# Editing an antibody against a Crocinitomicaceae repressor

The surface this binder covers is largely helical, with adjoining strands and loops, and belongs to a transcriptional repressor from Crocinitomicaceae, possibly just one domain of it. The binder is an antibody Fv. All structures and binding effects here come from computer prediction, not from laboratory tests.

Target sequence: MENLLTKKNIRVTDFRTSVLEIFLKYKNAISITVIEENLEKYDRITLYRTIKTFLKKGLIHEINVAGESTKLALCGQECMPDNHQHNHLHFHCNQCLNVYCLPIPDPHKVELKNFKIDEYEIIASGTCNNCLNQTNLSS

Starting antibody: VH: EVKLEESGGGLVQPGGSMKLSCVASGFTSEFYGYNWVRQSPEKGLEWVAEIDIFGDTSVTYYAESVKGRFTISSDKSKRSVYLQMNNLRAEDTGIYFCSLGIERTPYWGQGTLVTVSS VL: QAVVTQESALTTSPGETVTLTCRSSTGAGSTADDANWVQEKPDHLFTGLIGGTSNRMPGVPARFSGSLIGDKAALTITGAQTDDEAIYFCALEIDDSWVFGGGTKLTVL

Backbone model:
Amino acid sequence: MENLLTKKNIRVTDFRTSVLEIFLKYKNAISITVIEENLEKYDRITLYRTIKTFLKKGLIHEINVAGESTKLALCGQECMPDNHQHNHLHFHCNQCLNVYCLPIPDPHKVELKNFKIDEYEIIASGTCNNCLNQTNLSS
Amino acid sequence: EVKLEESGGGLVQPGGSMKLSCVASGFTSEFYGYNWVRQSPEKGLEWVAEIDIFGDTSVTYYAESVKGRFTISSDKSKRSVYLQMNNLRAEDTGIYFCSLGIERTPYWGQGTLVTVSS
Amino acid sequence: QAVVTQESALTTSPGETVTLTCRSSTGAGSTADDANWVQEKPDHLFTGLIGGTSNRMPGVPARFSGSLIGDKAALTITGAQTDDEAIYFCALEIDDSWVFGGGTKLTVL
């Protein structure tokens, strides 16, 4: 817990630790509303400052979902805007509608003649592990 | 490319009011912040106010020197941030810049001059 | 209440490494939770260089780097160029406020 904050140069506080625990509790990307629902007592300004700090330090990143509030997920590696290593896949489950930020092994470069690629976004959709397990149990 | 353009500055009497605007373009983030920062010969650069945008929710912060007199606001559909300045004083004179922070980046406009003088 | 202190002026030469520093008057080890570095060129042209203490902004040359050295935030220019002649401001987040330093005038001769 404290190691994740310290590795990202984030000063450890009880509140920051509580927010990080919420991100670790969920396997999927979550909205600020979900974070608020998991907090019993909080100061609104402190929560939004914590989210901003986590974004700025690369502990979490935002995931834009069409027609929904932006979701947030933990980064497995430090996210750098000009880094060629976009090692994350955003998996959209068609059953539960959860969005997962999943690591992918060393993505190979895609090279296109006469096109310059500035960034990749890898999106997949299908049935997540939780929904697959629920389907198997019904049989 | 992120671009910021301030407007609304000018000459105003002490005790008067003025509204500054800043239009931002070239970004797609849903989590970002605007800052107003002013520059004067007497005080150098001084942070004035901040509005952080978290989707449909926003949070505001003010420097103690302007609290109660200035109001920062935004219009997400117009990609704009505003600074309403009331009860202006001579020490509020300066060049006012808007700055946009999109994850690890502060972008700056070119500034708008506010002069508070009789 | 907090004052942020920077060197008033520094002189370097093309190709040299120069380090600018920034510290809070409170001197606490956690004062650089979020240190920003901004370059000012003539006619009030501000360019953000470093945010989050060490994160270089997109398009900023790799010769610019940010770090912590003891209780100070630091901006290092490795291989200074004549075009790096400017005023450099740091801003530190202190108690939910941003406090700017007075700026360092860097001369490259």

H: and L: mark the antibody's heavy and light chains, each numbered sequentially, and unprefixed residues belong to the target. Each mutant is made from the running best and compared with it.

## 1. H:G101E/L:T53S

H:G101 in CDR-H3 has no stable target contact, and L:T53 in CDR-L2 grazes K57. Does H:G101E/L:T53S undermine what the starting design does well?

No, it is predicted to build on it, and both edits carry forward. H:E101 forms salt bridges with K52 and K56, while L:S53 still grazes K57. Placing an acid between these lysines probably helps, though neither edit is tried alone.

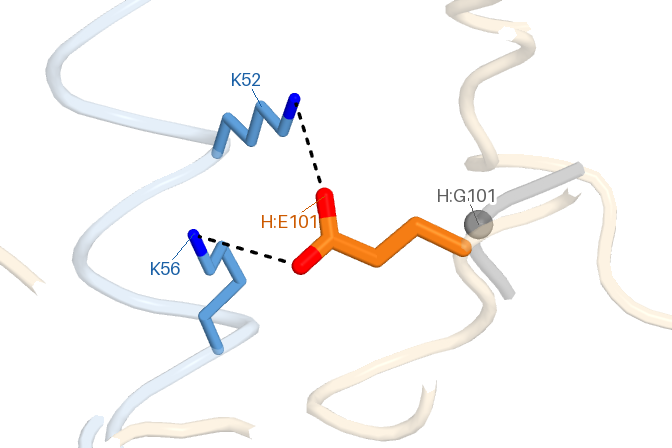
H:G101E beside K52 and K56, with the old side chain gray, the new one orange and target residues blue. The close-ups each come from a single predicted structure, whose polar contacts are dashed; the text goes by what most predictions agree on, which may be fewer bonds.

## 2. H:F31I/L:D33E

H:F31 in CDR-H1 nestles against I32, I51, L55, T70 and L72. L:D33 in CDR-L1 pairs with R11 and R16. What does H:F31I/L:D33E do to the interaction?

It loosens it in the model. The antibody shifts, H:I31 finds no lasting contact, and L:E33 keeps only R16. Isoleucine may lack the ring's reach into this mostly hydrophobic patch.

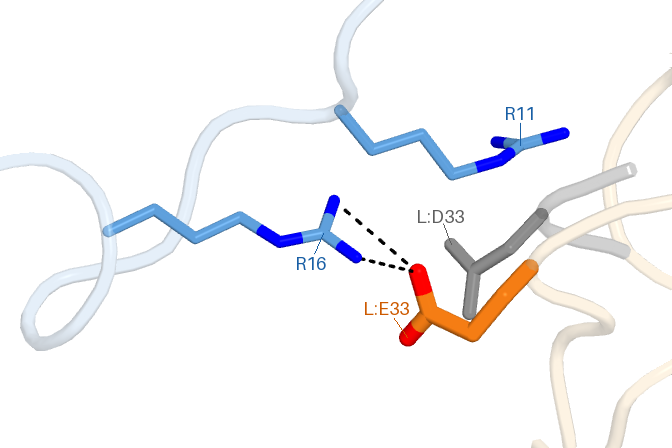
L:D33E with R11 and R16.

## 3. H:G55S/H:E101G

H:G55 in CDR-H2 stays clear of the target, while H:E101 bridges K52 and K56. Is H:G55S/H:E101G worth making?

Probably not, as binding is predicted to fall. Neither new residue holds a contact. Giving up the lysine salt bridges is the likely cost, consistent with the first mutant.

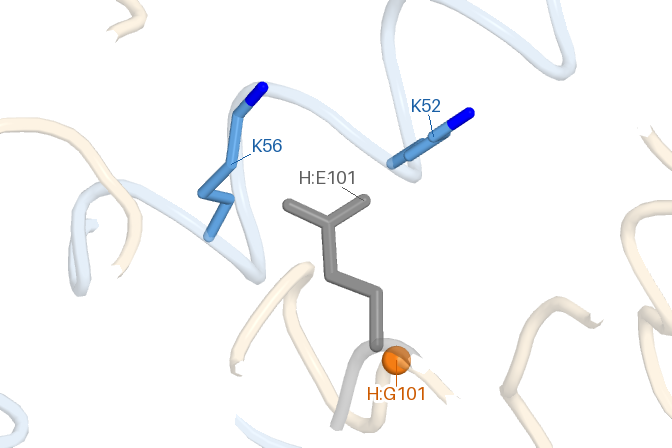
H:E101G with K52 and K56.

## 4. H:F54L/H:V59E/H:R104S

In CDR-H2, H:F54 lies against I32, Y48, I51 and K52, and H:V59 against I45 and Y48. H:R104 in CDR-H3 meets K56 and P81. Is H:F54L/H:V59E/H:R104S expected to bind less well?

Yes, weaker binding is predicted. H:L54 retains only I32 and Y48, H:E59 trades I45 for a salt bridge with R44, and H:S104 touches just K56. The new charge pair may not repay the lost hydrophobic packing.

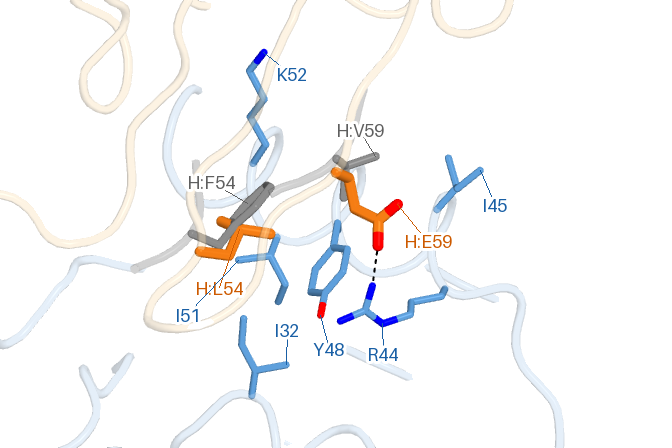
H:F54L and H:V59E with I32, R44, I45, Y48, I51 and K52.

## 5. H:F54Y/H:V59W/L:G52R

H:F54 and H:V59 flank Y48, and L:G52 in CDR-L2 brushes K57. Does H:F54Y/H:V59W/L:G52R make a better or a worse binder?

A much worse one, by prediction. H:W59 extends to R49 and K52, but H:Y54 keeps only K52, and H:F31 loses I32 and L72. The added bulk may unseat both rings, and L:R52 brings a positive charge near K56.

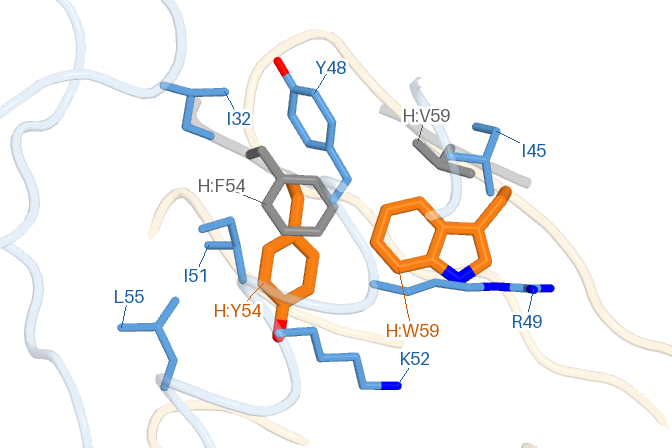
H:F54Y and H:V59W with I32, I45, Y48, R49 and K52.

## 6. L:D33Y/L:D96Q

L:D33 pairs with R11 and R16, and L:D96 in CDR-L3 with R49. If I introduce L:D33Y/L:D96Q, does predicted binding go down?

Yes, it drops in the model. L:Y33 hydrogen-bonds to R16 and touches T53, and L:Q96 stays against R49, but the salt bridges are gone. Neutral polar groups seem poor substitutes for acids beside these arginines.

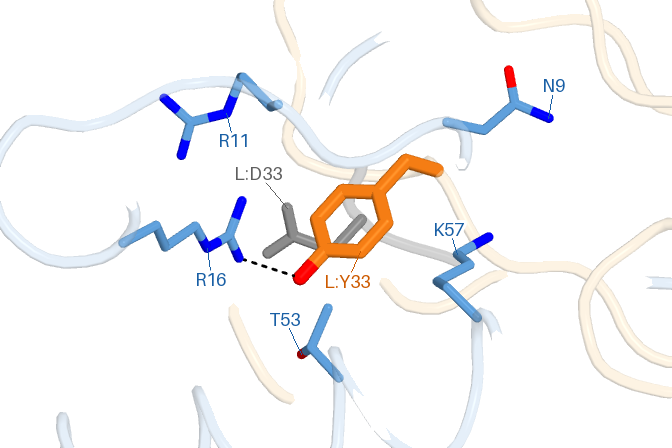
L:D33Y with R11, R16, T53 and K57.

## 7. H:D52N/L:D34E

H:D52 in CDR-H2 bridges R49 and K52, while L:D34 in CDR-L1 bridges K56 and K57. Does H:D52N/L:D34E undermine the running best?

Yes, severely, according to the model. H:N52 hydrogen-bonds to K52 but has no charge to offer, and the longer L:E34 pairs only with K56. Both charge and reach may matter along this basic helix.

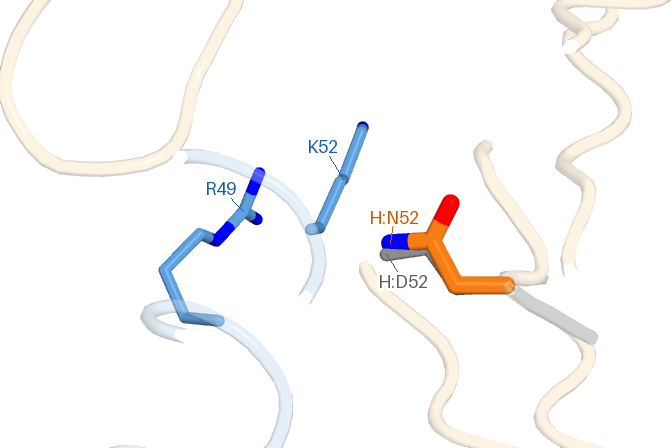
H:D52N with R49 and K52.

## 8. H:F31L/H:F54Y/L:S53T

H:F31 and H:F54 both touch I32 and I51, and L:S53 skims K57. What does H:F31L/H:F54Y/L:S53T do to the interaction?

It is predicted to loosen it. H:Y54 hydrogen-bonds to the Y48 backbone and L:T53 to K57, but H:L31 loses I32 and L72, and neither heavy-chain replacement reaches I51. Poorer hydrophobic coverage plausibly outweighs the new bonds.

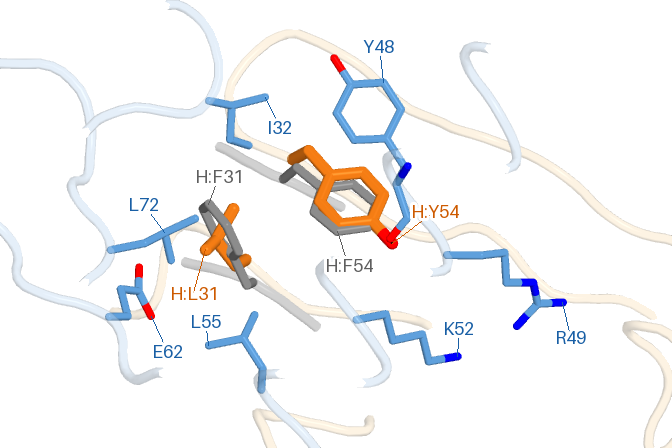
H:F31L and H:F54Y with I32, Y48, K52, L55, E62 and L72.

## 9. H:F31I/H:G55P/L:T31P

H:F31 covers the patch around L55, H:G55 has no regular partner, and L:T31 in CDR-L1 hydrogen-bonds to R11. Is H:F31I/H:G55P/L:T31P worth trying?

Probably not: a large loss of binding is predicted. The model cannot place the antibody reliably, so contacts offer no explanation. Losing the ring is one suspect, and prolines can also reshape loops.

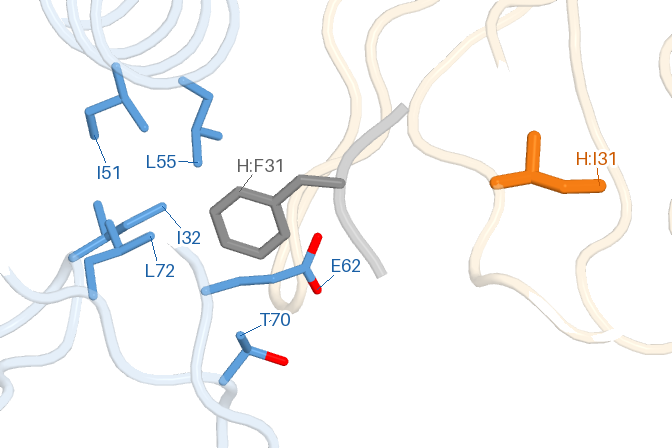
H:F31I laid onto the earlier design's pose, with I32, I51, L55, T70 and L72.

## 10. H:E30K/H:R104A

H:E30 in CDR-H1 makes a backbone hydrogen bond with E62. H:R104 touches K56 and P81 and bonds to the K56 backbone. Is H:E30K/H:R104A expected to bind less well than the running best?

No, better binding is predicted, and this becomes the running best. H:K30 keeps the E62 bond, and H:A104 touches only K56. No new contact explains the gain, but removing an acid near E62 and a base near K56 may ease repulsion.

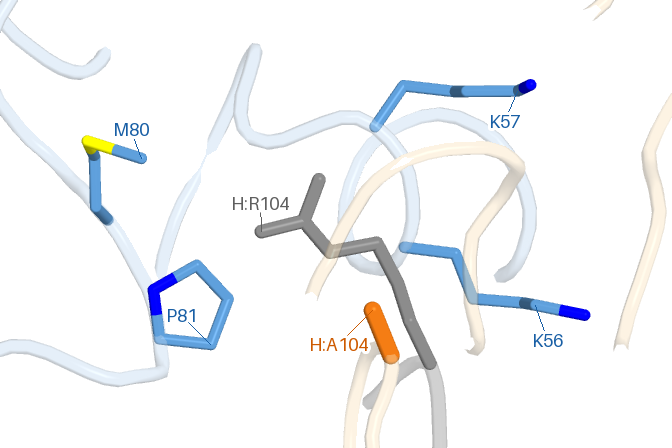
H:R104A with K56, K57, M80 and P81.

## 11. H:D52M/H:F54R/L:R56T

H:D52 pairs with R49 and K52, H:F54 lies among I32, Y48, I51 and K52, and L:R56 in CDR-L2 grazes D82. Is H:D52M/H:F54R/L:R56T a better or a worse binder?

It is predicted to be far worse, with no trustworthy binding arrangement to inspect. Removing an acid and adding an arginine beside R49 and K52 probably turns attraction into repulsion.

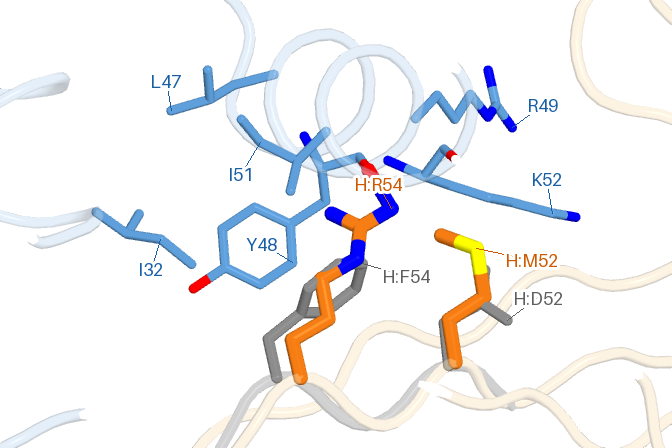
H:F54R and H:D52M with I32, Y48, R49, I51 and K52.

## 12. H:E50V/L:G52K

H:E50 in CDR-H2 bridges R49 and K52, and L:G52 sits lightly by K56 and K57. If I introduce H:E50V/L:G52K, does modelled binding go down?

Yes, the predicted drop is steep. H:V50 holds no contact, L:K52 merely brushes D82, and the antibody moves, with H:F31 losing I32 and I51. Again, making the binder more positive seems ill suited to this helix.

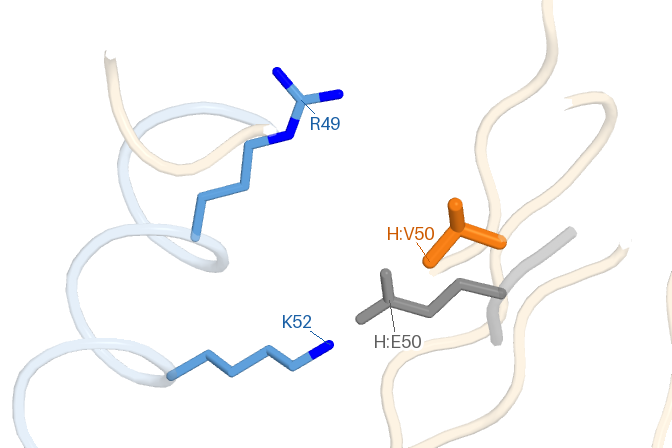
H:E50V with R49 and K52.

## 13. H:F54G/L:D33K

H:F54 rests against Y48 and its neighbors, while L:D33 pairs with R11 and R16. Does H:F54G/L:D33K undermine the running best?

Yes, predicted binding suffers heavily, and no dependable complex emerges. Glycine removes the packing surface and lysine would face the arginines, so either edit could be responsible.

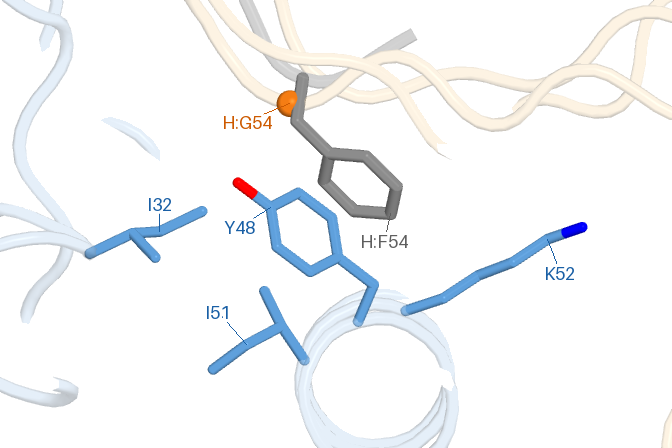
H:F54G with I32, Y48, I51 and K52.

## 14. H:G55P/L:D33E/L:M57N

Neither H:G55 nor L:M57 in CDR-L2 has a stable contact, and L:D33 bridges R11 and R16. What does H:G55P/L:D33E/L:M57N do to the interaction?

It tightens it in the model, and all three edits carry forward. H:P55 settles against T70, L:E33 keeps both arginines, and L:N57 stays clear, although H:F54 loses I32 and I51. Proline may add packing and steady its loop. H:G55P and L:D33E each lost earlier alongside H:F31I, which casts further suspicion on that edit.

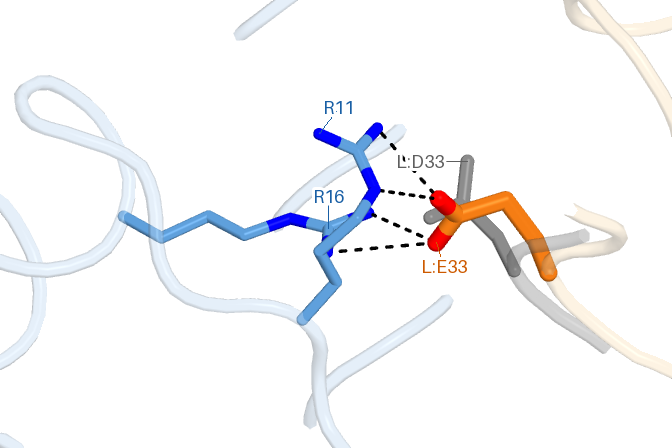
L:D33E with R11 and R16.

## 15. H:F31A/L:G52E

H:F31 now contacts I32, L55, E62, T70 and L72, while L:G52 skims K56 and K57. Is H:F31A/L:G52E worth it?

Probably not, since binding is predicted to fall sharply. L:E52 touches K56 without a salt bridge, H:A31 loses the patch, and the antibody repositions. The ring appears to anchor the binder.

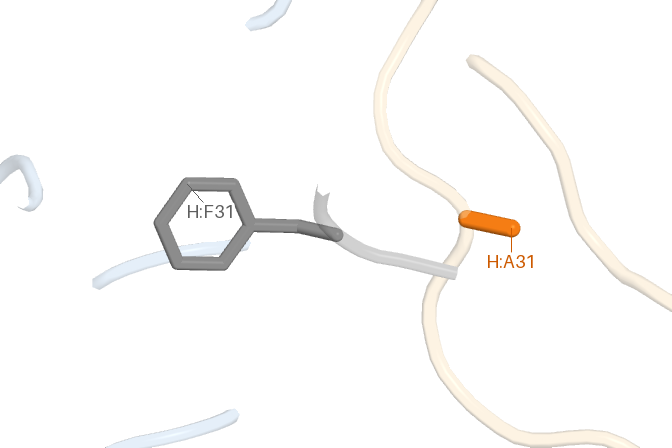
H:F31A, with the old binder laid onto the new pose and no target residue close enough to draw.

## 16. H:T28S/H:F31Y/H:E50D

H:T28 in CDR-H1 hydrogen-bonds to E119, H:F31 covers its patch, and H:E50 bridges R49 and K52. Is H:T28S/H:F31Y/H:E50D expected to bind less well?

Yes, weaker binding is predicted. H:Y31 keeps the patch and adds I51, but H:S28 only grazes E119 and the shorter H:D50 loses K52. Those polar losses are plausible causes, so tyrosine's own effect remains unclear.

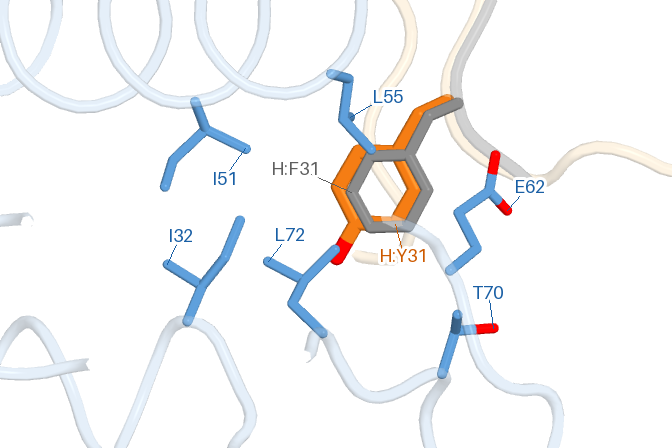
H:F31Y with I32, I51, L55, E62, T70 and L72.

## 17. H:K30H/L:D34L/L:E93N

H:K30 has its backbone bond with E62, L:D34 bridges K56 and K57, and L:E93 in CDR-L3 pairs with R49. Does H:K30H/L:D34L/L:E93N give a better or a worse binder?

A worse one, the model predicts. H:H30 adds hydrogen bonds to E62, N64 and T70, but L:L34 only leans on the lysines and L:N93 disengages. H:E50 and H:D52 also lose R49. The forfeited salt bridges probably dominate.

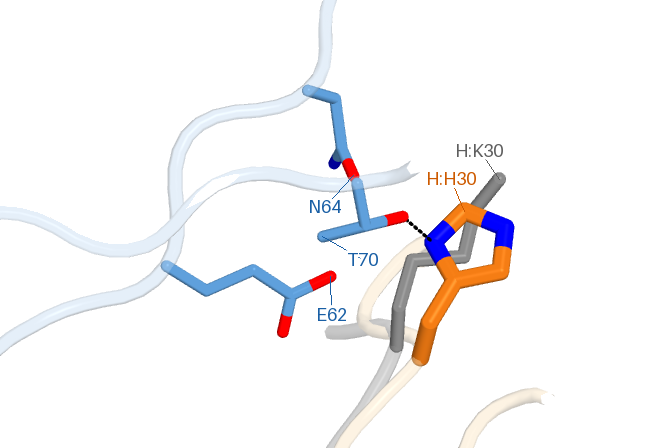
H:K30H with E62, N64 and T70.

## The overall best

Mutant 14 is the overall best, carrying H:E30K/H:G55P/H:G101E/H:R104A/L:D33E/L:T53S/L:M57N. It is predicted to bind far better than the start, and its interface is modelled with confidence.

Final antibody: VH: EVKLEESGGGLVQPGGSMKLSCVASGFTSKFYGYNWVRQSPEKGLEWVAEIDIFPDTSVTYYAESVKGRFTISSDKSKRSVYLQMNNLRAEDTGIYFCSLEIEATPYWGQGTLVTVSS VL: QAVVTQESALTTSPGETVTLTCRSSTGAGSTAEDANWVQEKPDHLFTGLIGGSSNRNPGVPARFSGSLIGDKAALTITGAQTDDEAIYFCALEIDDSWVFGGGTKLTVL

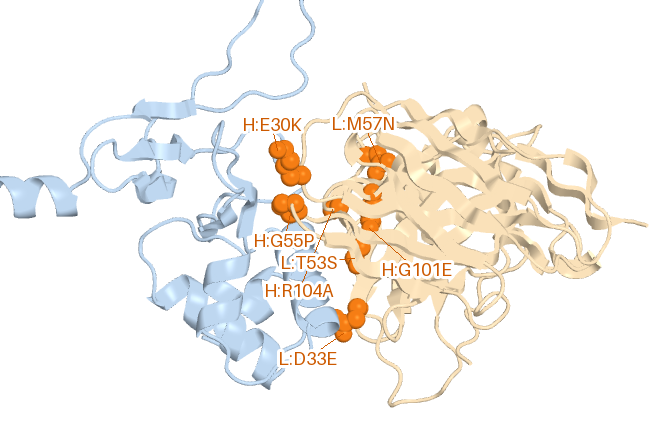
The final complex, with the target pale blue, the binder pale orange and side chains that differ from the start as orange spheres.

## What does this target want from a binder?

The predictions favor acids facing its basic residues: H:E50 and H:D52 at R49 and K52, H:E101 at K56, L:D34 at K56 and K57, L:E93 and L:D96 at R49, and L:E33 at R11 and R16. Length appears to matter, with glutamate preferred at H:50 and aspartate at L:34, while either fits L:33.

They also favor hydrophobic packing: phenylalanine at H:31 against I32, L55 and L72, phenylalanine at H:54 beside Y48, valine at H:59 against I45, and proline at H:55 by T70. The best design has lysine at H:30 near E62 and a small, uncharged H:104 near K56.

The predictions argue against shrinking either phenylalanine, neutralizing the acids, or adding positive charge at H:54, L:33 or L:52. Because every mutant combines edits, these patterns are firmer than the verdict on any single residue.